# Mutating a nanobody against a Francisella M15B peptidase domain

The target was a peptidase M15B domain-containing protein from Francisella, possibly just one domain of it. The binder was a 119-residue nanobody.

Target sequence: MPSINFNSLDKKLHERPHFKQASDKDLFYWGKDVLSRDQYIHKNAFKPLKQMIADAKSEGVILEVLSIYRSYEYQEALISRHLDTGKTLEQIVKKVAIPGYSEHHTGLAIDFTTPDEDGLVTEAFEQTSAFVWLHKNANDYGFYMSYPRDNLQGMIYEPWHWCLKQYI

Starting nanobody: QVQLVESGGGLVQAGGSLRLSCAASGSISEFNVMGWYRQAPGKQRELVATIRRTGTTRYADSVKGRFTISRDNAKNTVYLQMNSLKPEDTAVYYCRHRQGLTGFVDDYWGQGTQVTVSS

The two are predicted to dock like this:
């Protein structure tokens, strides 16, 4: 895989918080995501996430997992796949964290979707019952929306992205 | 960029069947969802059915049991088998292709194909 030169980018991207990649011993197998990919989760988030999904389901709300742990290598490969669609690196990094700067590296961050979104995520997730439920309840399980509108990190609004904050 | 080519619409008597096809071409991401929406005169465009690349389907309540969505991933083609057609199924049917991950979702619509169900 060809190396991408991230050092040529706007230095403000490197001023965001850096996240150490979770060690293998701290990761539990979660299961298949909505794209039938194997997902791994930080051990500290396993039970809280399992309970949160079960409780939402008991209220008729389906929370689907799109993404959890991402290695540094996975994050670079993700950017490379976006480059292959014809987007420029500058366009991609406005929405996709560069390797080392994604909360997903911790295994504590979850991208949610719901059946009405057909396994994809956009800002339209904000209009779903899944988001309404998360916004009301997720803090009781230790999960917080990391990138609300006008967040201090300069990330786009990500209503789908929730991170366990008890151990960060 | 993705282009969508729809086919299979037409005029049919109530109780009849039609099969719609939509082929996607261009820069197709492996992470995609295809589906059908419809718009009757004077109404909002509404979901008919979607299918994920994994084969997972979703249907509007009004078509469950009568319509079947399927796809051929090698051809990037989605199909809608419409059985037991009713006059209220009369609409322009639009193919939709959404692709991407992590805040990058590109959304493409076909030009639409007319389905007319006579009583």
């Amino acid at each position: 895989m060809p190396s991408i030169n991230f050092n040529s980018l706007d230095k403000k991207l490197h001023e965001r918080p850096h996240f150490k990649q979770a060690s293998d011993k701290d990761l539990f197998y979660w299961g298949k995501d909505v794209l039938s990919r194997d997902q791994y989760i930080h051990k500290n988030a396993f039970k809280p996430l399992k309970q949160m999904i079960a409780d939402a389901k008991s209220e008729g709300v389906i929370l689907e997992v799109l993404s959890i742990y991402r290695s540094y290598e996975y994050q670079e490969a993700l950017i490379s796949r976006h480059l292959d669609t014809g987007k420029t690196l500058e366009q991609i990094v406005k929405k996709v964290a560069i390797p080392g700067y994604s909360e997903h590296h911790t295994g504590l961050a979850i991208d949610f979707t719901t059946p009405d979104e057909d396994g994809l995520v956009t800002e339209a997730f904000e209009q779903t019952s899944a988001f309404v439920w998360l916004h009301k309840n997720a803090n009781d399980y230790g999960f917080y929306m990391s990138y609300p509108r006008d967040n201090l990190q300069g990330m786009i609004y990500e209503p789908w992205h929730w991170c366990l904050k008890q151990y960060i | 960029q993705v282009q969508l080519v729809e086919s299979g619409g037409g005029l049919v008597q109530a109780g009849g069947s039609l099969r719609l096809s939509c082929a996607a071409s261009g820069s197709i991401s492996e992470f995609n969802v295809m589906g059908w929406y419809r718009q009757a005169p004077g109404k909002q465009r509404e979901l008919v059915a979607t299918i994920r690349r994994t084969g997972t389907t979703r249907y509007a309540d009004s078509v469950k049991g009568r319509f079947t969505i399927s796809r051929d991933n090698a051809k990037n083609t989605v199909y809608l088998q419409m059985n037991s057609l009713k006059p209220e199924d009369t609409a322009v049917y639009y193919c939709r292709h959404r692709q991407g991950l992590t805040g990058f979702v590109d959304d493409y619509w076909g030009q639409g194909t007319q389905v007319t169900v006579s009583s």

The site included an acidic stretch, Asp116 to Asp118, followed by a loop bearing Leu120, and a helical region with Leu78, His82 and Lys95. Numbering is sequential along each chain and follows no antibody scheme.

Initially, the nanobody's CDR1 touched the target's Leu35, Asp118 and Leu120, CDR2 paired with its acidic residues, and CDR3 reached the helices. Each round mutated the best nanobody so far, the working design, and was compared with it. All structures and binding outcomes here came from a prediction model, not from measurements.

## Round 1: p.Gly103Thr + p.Phe104Glu

Predicted affinity decreased, so the starting nanobody remained the working design. In CDR3, Phe104 had nestled among the target's His82, Lys87, Ile92, Lys95 and Val96. Glutamate made a salt bridge to Lys87 but gave up Ile92 and Val96. Thr103 added packing against the target's Ile156, Glu158 and Trp160, which perhaps could not repay the loss of the aromatic ring.

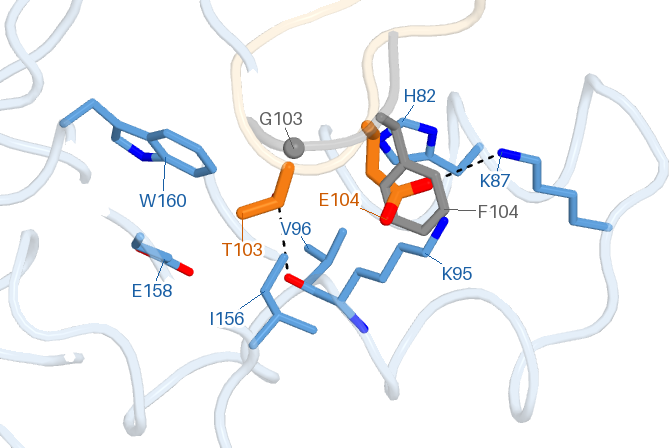
p.Gly103Thr + p.Phe104Glu near target His82, Lys87 and Lys95, with old side chains gray, new ones orange and target residues blue. Only one of the repeated predictions is pictured each time, with dashes for its possible hydrogen bonds; the text follows the consensus of the predictions, so the two can differ.

## Round 2: p.Phe31Asn + p.Thr102Gly

This pair was predicted to be beneficial and was carried forward. In CDR1, Asn31 kept phenylalanine's contact with target Leu35, and its amide added a hydrogen bond to the target's Gly119 backbone. Gly102, like threonine, hardly met the target, but neighbouring Leu101 gained contacts with target Arg81 and His82. These gains may have outweighed hydrogen bonds lost by the binder's Arg52 and Gly103.

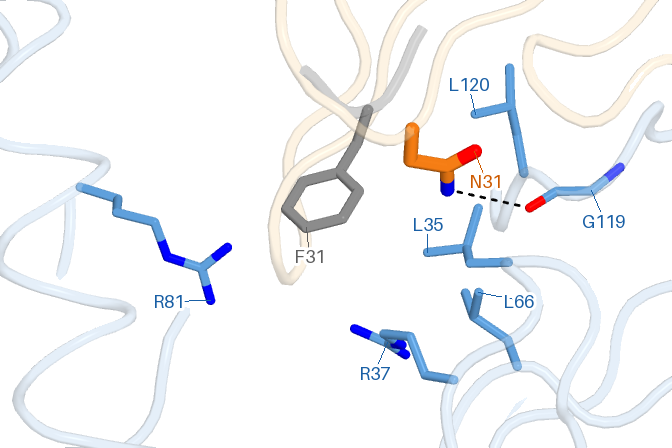
p.Phe31Asn with target Leu35, Gly119 and Leu120.

## Round 3: p.Val33Ala + p.Arg53Ile + p.Gly103Ala

Predicted affinity increased, and all three mutations joined the working design. Ala103 rested against target Lys95 and Trp160, where glycine had only grazed the surface. In CDR1, Ala33 kept target Asp118 but let go of Leu120, while CDR2 position 53 stayed peripheral. The binder's Arg98 also gained a salt bridge to target Glu117. The added methyl and charge pair plausibly helped, though no mutation was tested alone.

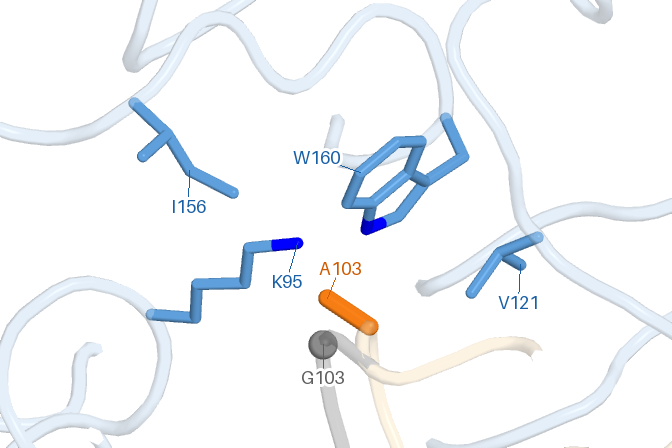
p.Gly103Ala with target Lys95, Ile156 and Trp160.

## Round 4: p.Arg58Ile + p.Gly100Met + p.Gly102Ile

The combination was predicted to be strongly deleterious and was discarded. In CDR2, Arg58 had formed salt bridges with target Asp116 and Asp118 and a hydrogen bond to the Pro115 backbone. Isoleucine could supply neither kind of bond, and the binder's Thr50 lost Asp118 too. New CDR3 packing, by Met100 on target Leu120 and Val121 and by Ile102 on Arg70 and Leu78, apparently could not compensate.

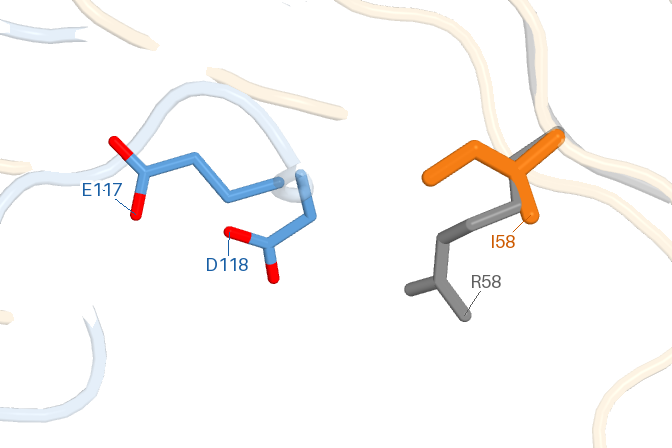
p.Arg58Ile near target Glu117 and Asp118, with the old binder laid onto the new pose.

## Round 5: p.Ala33Glu + p.Arg58Val + p.Leu101Ile

Predicted affinity fell steeply, leaving the working design unchanged. Val58 lost arginine's salt bridges, and Glu33 traded packing on target Asp118 for a position near the like-charged Glu64. The nanobody shifted, its Arg52 parted from Glu64, and Ile101 kept only target Arg81 of leucine's partners. Removing positive charge while adding negative charge probably suited this acidic surface poorly.

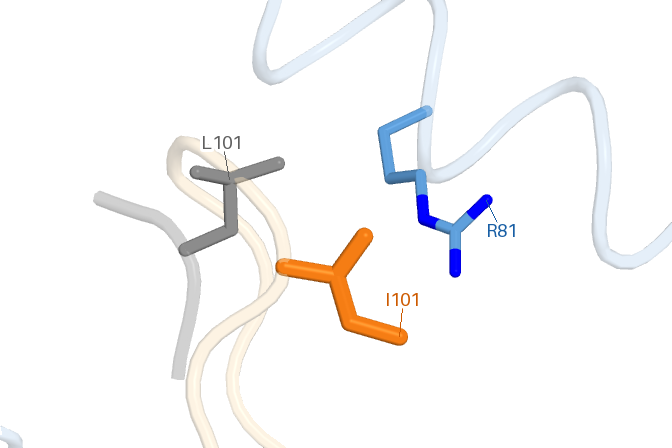
p.Leu101Ile beside target Arg81, with the old binder laid onto the new pose.

## Round 6: p.Ala33Asp + p.Arg98Met

These mutations were predicted to be highly deleterious and were dropped. The model could not place the nanobody reliably, so only the old contacts offered clues. In CDR3, Arg98 had paired with target Glu117 and Asp118 while lying against Leu120. Methionine removed that charge, and aspartate put an acid where Ala33 had touched Asp118. Either could have been responsible.

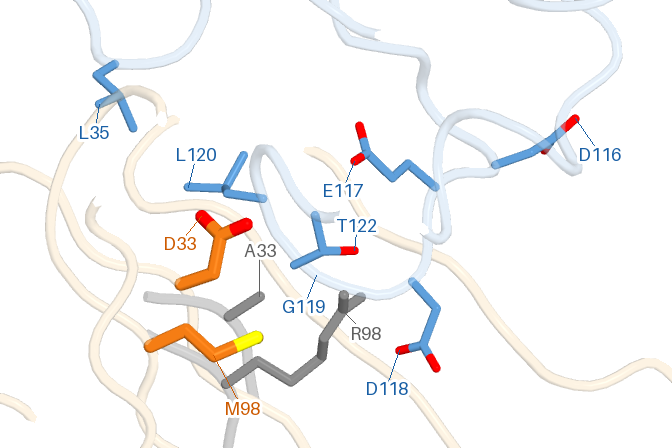
p.Ala33Asp + p.Arg98Met with target Glu117, Asp118 and Leu120.

## Round 7: p.Arg52His + p.Gln99Met

A large decrease in predicted affinity ruled out this pair, and the binding orientation was uncertain. In CDR2, Arg52 had bridged to target Glu64 and leaned on Asp118, whereas CDR3's Gln99 had only brushed Leu120. Histidine is shorter than arginine and usually uncharged, making position 52 the likelier cause.

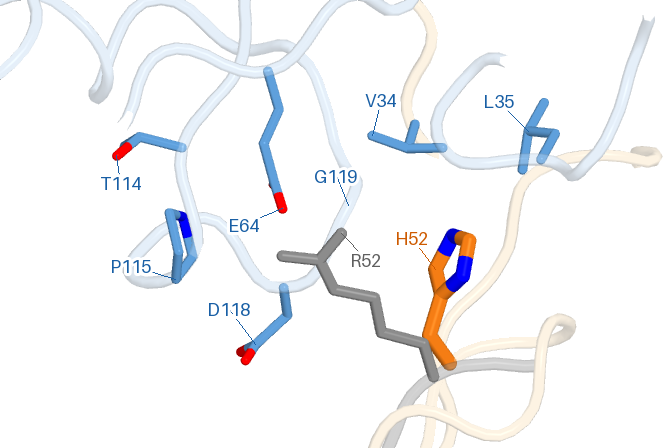
p.Arg52His with target Glu64 and Asp118.

## Round 8: p.Ala33Asn + p.Arg58Tyr

Predicted affinity dropped sharply, and neither mutation was kept. Asn33 still touched target Asp118, and Tyr58 still lay against Pro115, but arginine's salt bridges and backbone hydrogen bond disappeared. The binder's Thr50 and Arg52 also lost Asp118. An aromatic ring seemed a poor substitute for charge here.

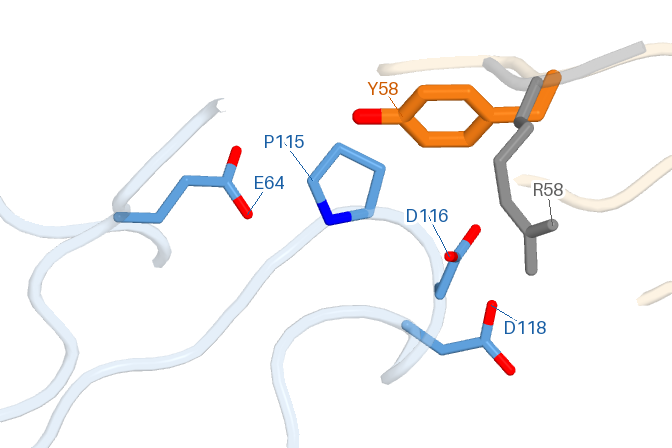
p.Arg58Tyr with target Pro115, Asp116 and Asp118.

## Round 9: p.Leu101Glu + p.Phe104Ser

This variant was set aside after a large fall in predicted affinity. Glu101 formed a salt bridge with target Arg81 but lost leucine's hold on His82. Ser104 offered a hydrogen bond to target Lys87 in place of phenylalanine's broad packing. As in round 1, new polar contacts apparently failed to make up for the ring.

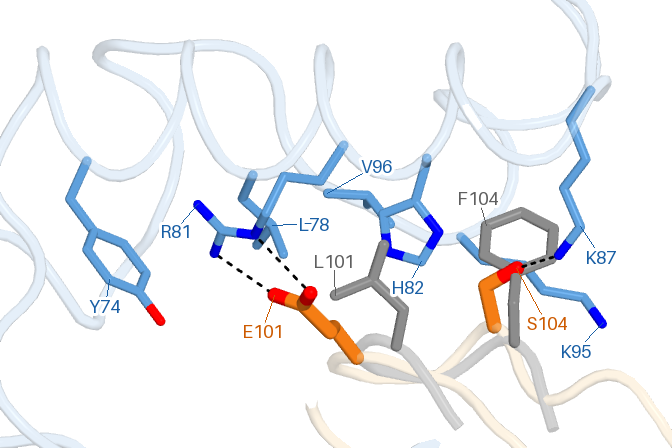
p.Leu101Glu + p.Phe104Ser with target Arg81, His82 and Lys87.

## Round 10: p.Arg58Trp + p.Arg98Leu

Together these were predicted to be severely deleterious, and the working design stood. No dependable binding geometry emerged. The two arginines had engaged target Asp116, Glu117 and Asp118 between them, so hydrophobic replacements presumably left that stretch short of positive partners.

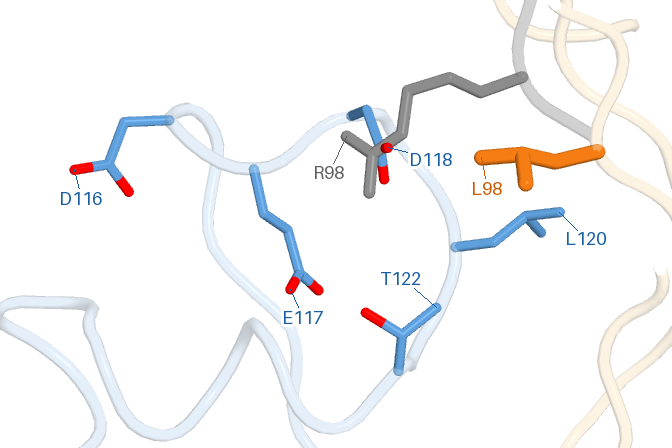
p.Arg98Leu with target Glu117, Asp118 and Leu120.

## Round 11: p.Leu101Ile + p.Gly102Asp

Predicted affinity rose, making this the new working design. Where glycine had scarcely made contact, Asp102 formed a salt bridge with target Arg70 and packed against Leu78, despite the like-charged Asp111 nearby. Ile101 gave up target Leu78 and Arg81 but retained its packing and backbone hydrogen bond with His82. The new charge pair was a plausible source of the gain, though its effect was not isolated.

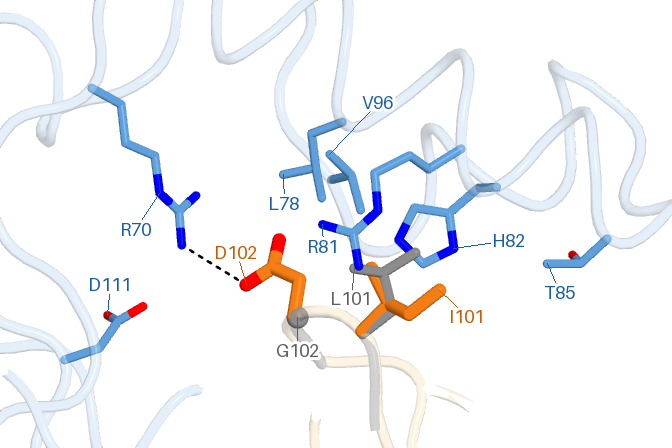
p.Leu101Ile + p.Gly102Asp with target Arg70, Leu78, His82 and Asp111.

## Round 12: p.Thr54Tyr + p.Arg58Lys

The pair was predicted to be strongly deleterious and was rejected. In CDR2, Tyr54 touched target Leu35 as threonine had. Lys58 kept the bonds to target Asp118 and the Pro115 backbone, but lost the Asp116 salt bridge and Pro115 packing. Arginine's broad guanidinium group may span both aspartates better, although these modest changes did not fully explain so large a drop.

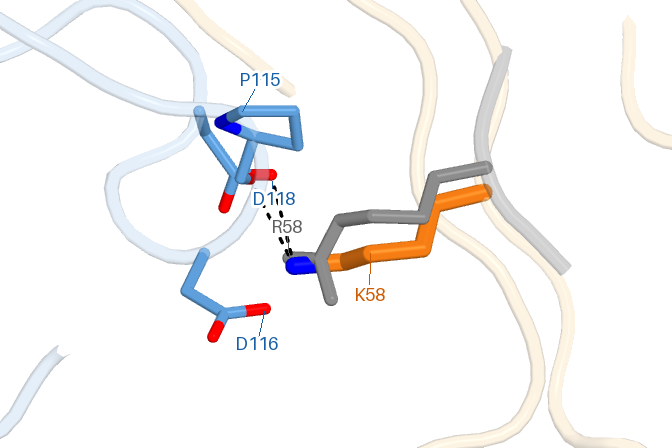
p.Arg58Lys with target Pro115, Asp116 and Asp118.

## Round 13: p.Asn31Ser + p.Arg98Tyr + p.Ile101Tyr

Predicted affinity decreased greatly, so none of the three was retained. Ser31 lost asparagine's contacts with target Leu35 and Gly119. Tyr98 hydrogen-bonded to target Asp118 but could not replace the salt bridges, and Tyr101 met Arg81 instead of His82. The nanobody shifted, perhaps because several anchors had loosened at once.

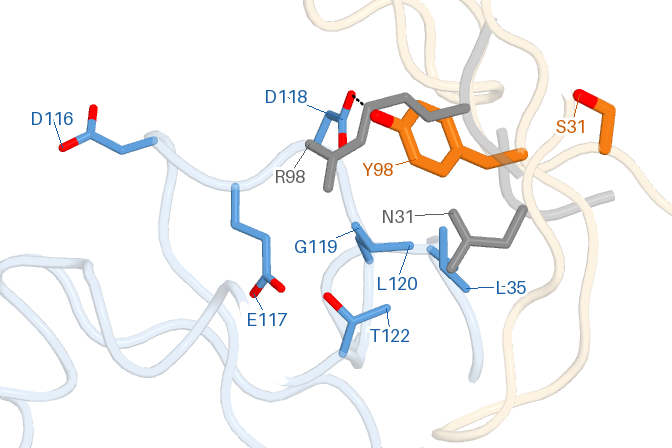
p.Asn31Ser + p.Arg98Tyr with target Leu35, Asp118 and Gly119.

## Round 14: p.Arg98Lys + p.Gly100Lys + p.Ile101Thr

These CDR3 mutations were predicted to be very deleterious and went no further. Without a trustworthy pose, the cause was unclear. Lys98 preserved the charge that had faced target Glu117 and Asp118, but not arginine's shape. Lys100 added bulk where glycine had skimmed target Leu120, and threonine replaced the isoleucine that had packed on His82.

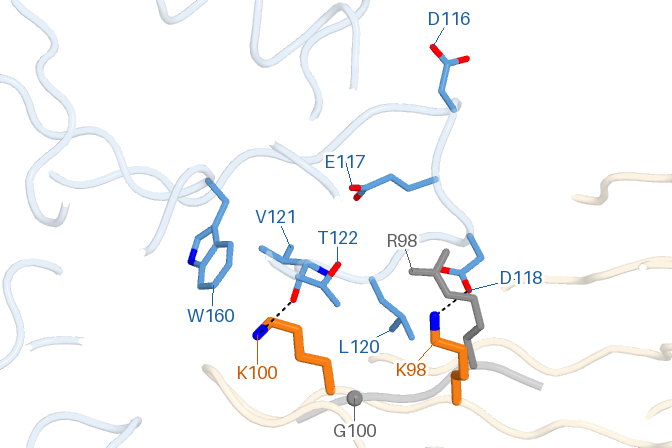
p.Arg98Lys + p.Gly100Lys with target Glu117, Asp118 and Leu120.

## Round 15: p.Arg98Lys + p.Ile101Phe + p.Asp102Glu

Predicted affinity declined steeply, and the working design was kept. Lys98 paired with target Asp118 but lost Glu117, while Phe101 touched Leu78 instead of His82. Glu102 preserved the salt bridge to target Arg70 without aspartate's packing on Leu78, and the binder's Asn31 lost its hydrogen bond to target Gly119. Conserving charge was apparently not enough.

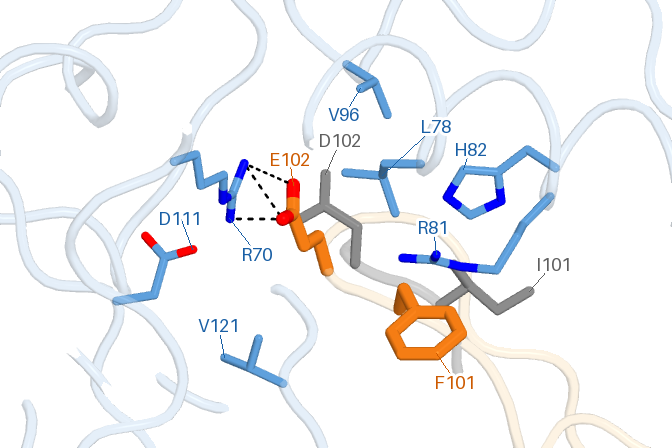
p.Ile101Phe + p.Asp102Glu with target Arg70, Leu78 and His82.

## The final design

The best design came from round 11 and carried p.Phe31Asn + p.Val33Ala + p.Arg53Ile + p.Leu101Ile + p.Thr102Asp + p.Gly103Ala relative to the start. Its predicted affinity was far higher than the starting nanobody's, and its interface was modelled with confidence.

Final nanobody: QVQLVESGGGLVQAGGSLRLSCAASGSISENNAMGWYRQAPGKQRELVATIRITGTTRYADSVKGRFTISRDNAKNTVYLQMNSLKPEDTAVYYCRHRQGIDAFVDDYWGQGTQVTVSS

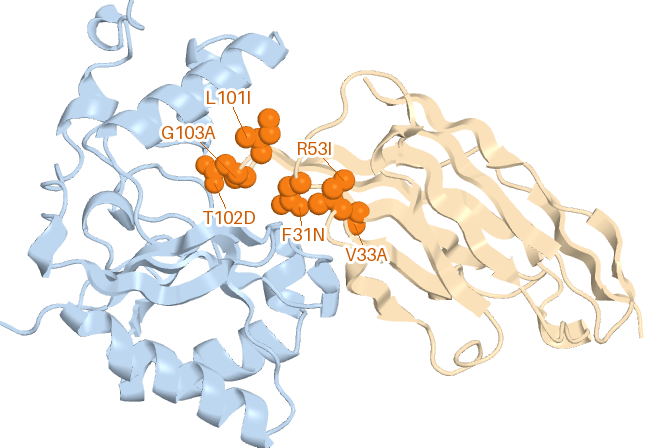
The final complex, with the target pale blue, the binder pale orange and side chains that differ from the start as orange spheres.

## What this target wants from a binder

The predictions favored arginines facing the target's acids: binder Arg58 at Asp116 and Asp118, Arg98 at Glu117 and Asp118, and Arg52 at Glu64. Every variant replacing one of them fared far worse, even with lysine, although each carried other mutations too. Around them, the favored design had a small Ala33 and a hydrogen-bonding Thr50 against target Asp118, with Asn31 reaching the Gly119 backbone.

In the rest of CDR3, the predictions favored an aromatic Phe104 among the target's His82, Ile92 and Val96, an aliphatic residue at 101 against His82, and a small Ala103 against Lys95 and Trp160. A short acid at 102 found a partner in target Arg70.

They argued against acids at binder position 33, polar replacements for Phe104, and changes at 101 that lose target His82. Above all, they disfavored trading the three arginines' salt bridges for hydrophobic or aromatic side chains.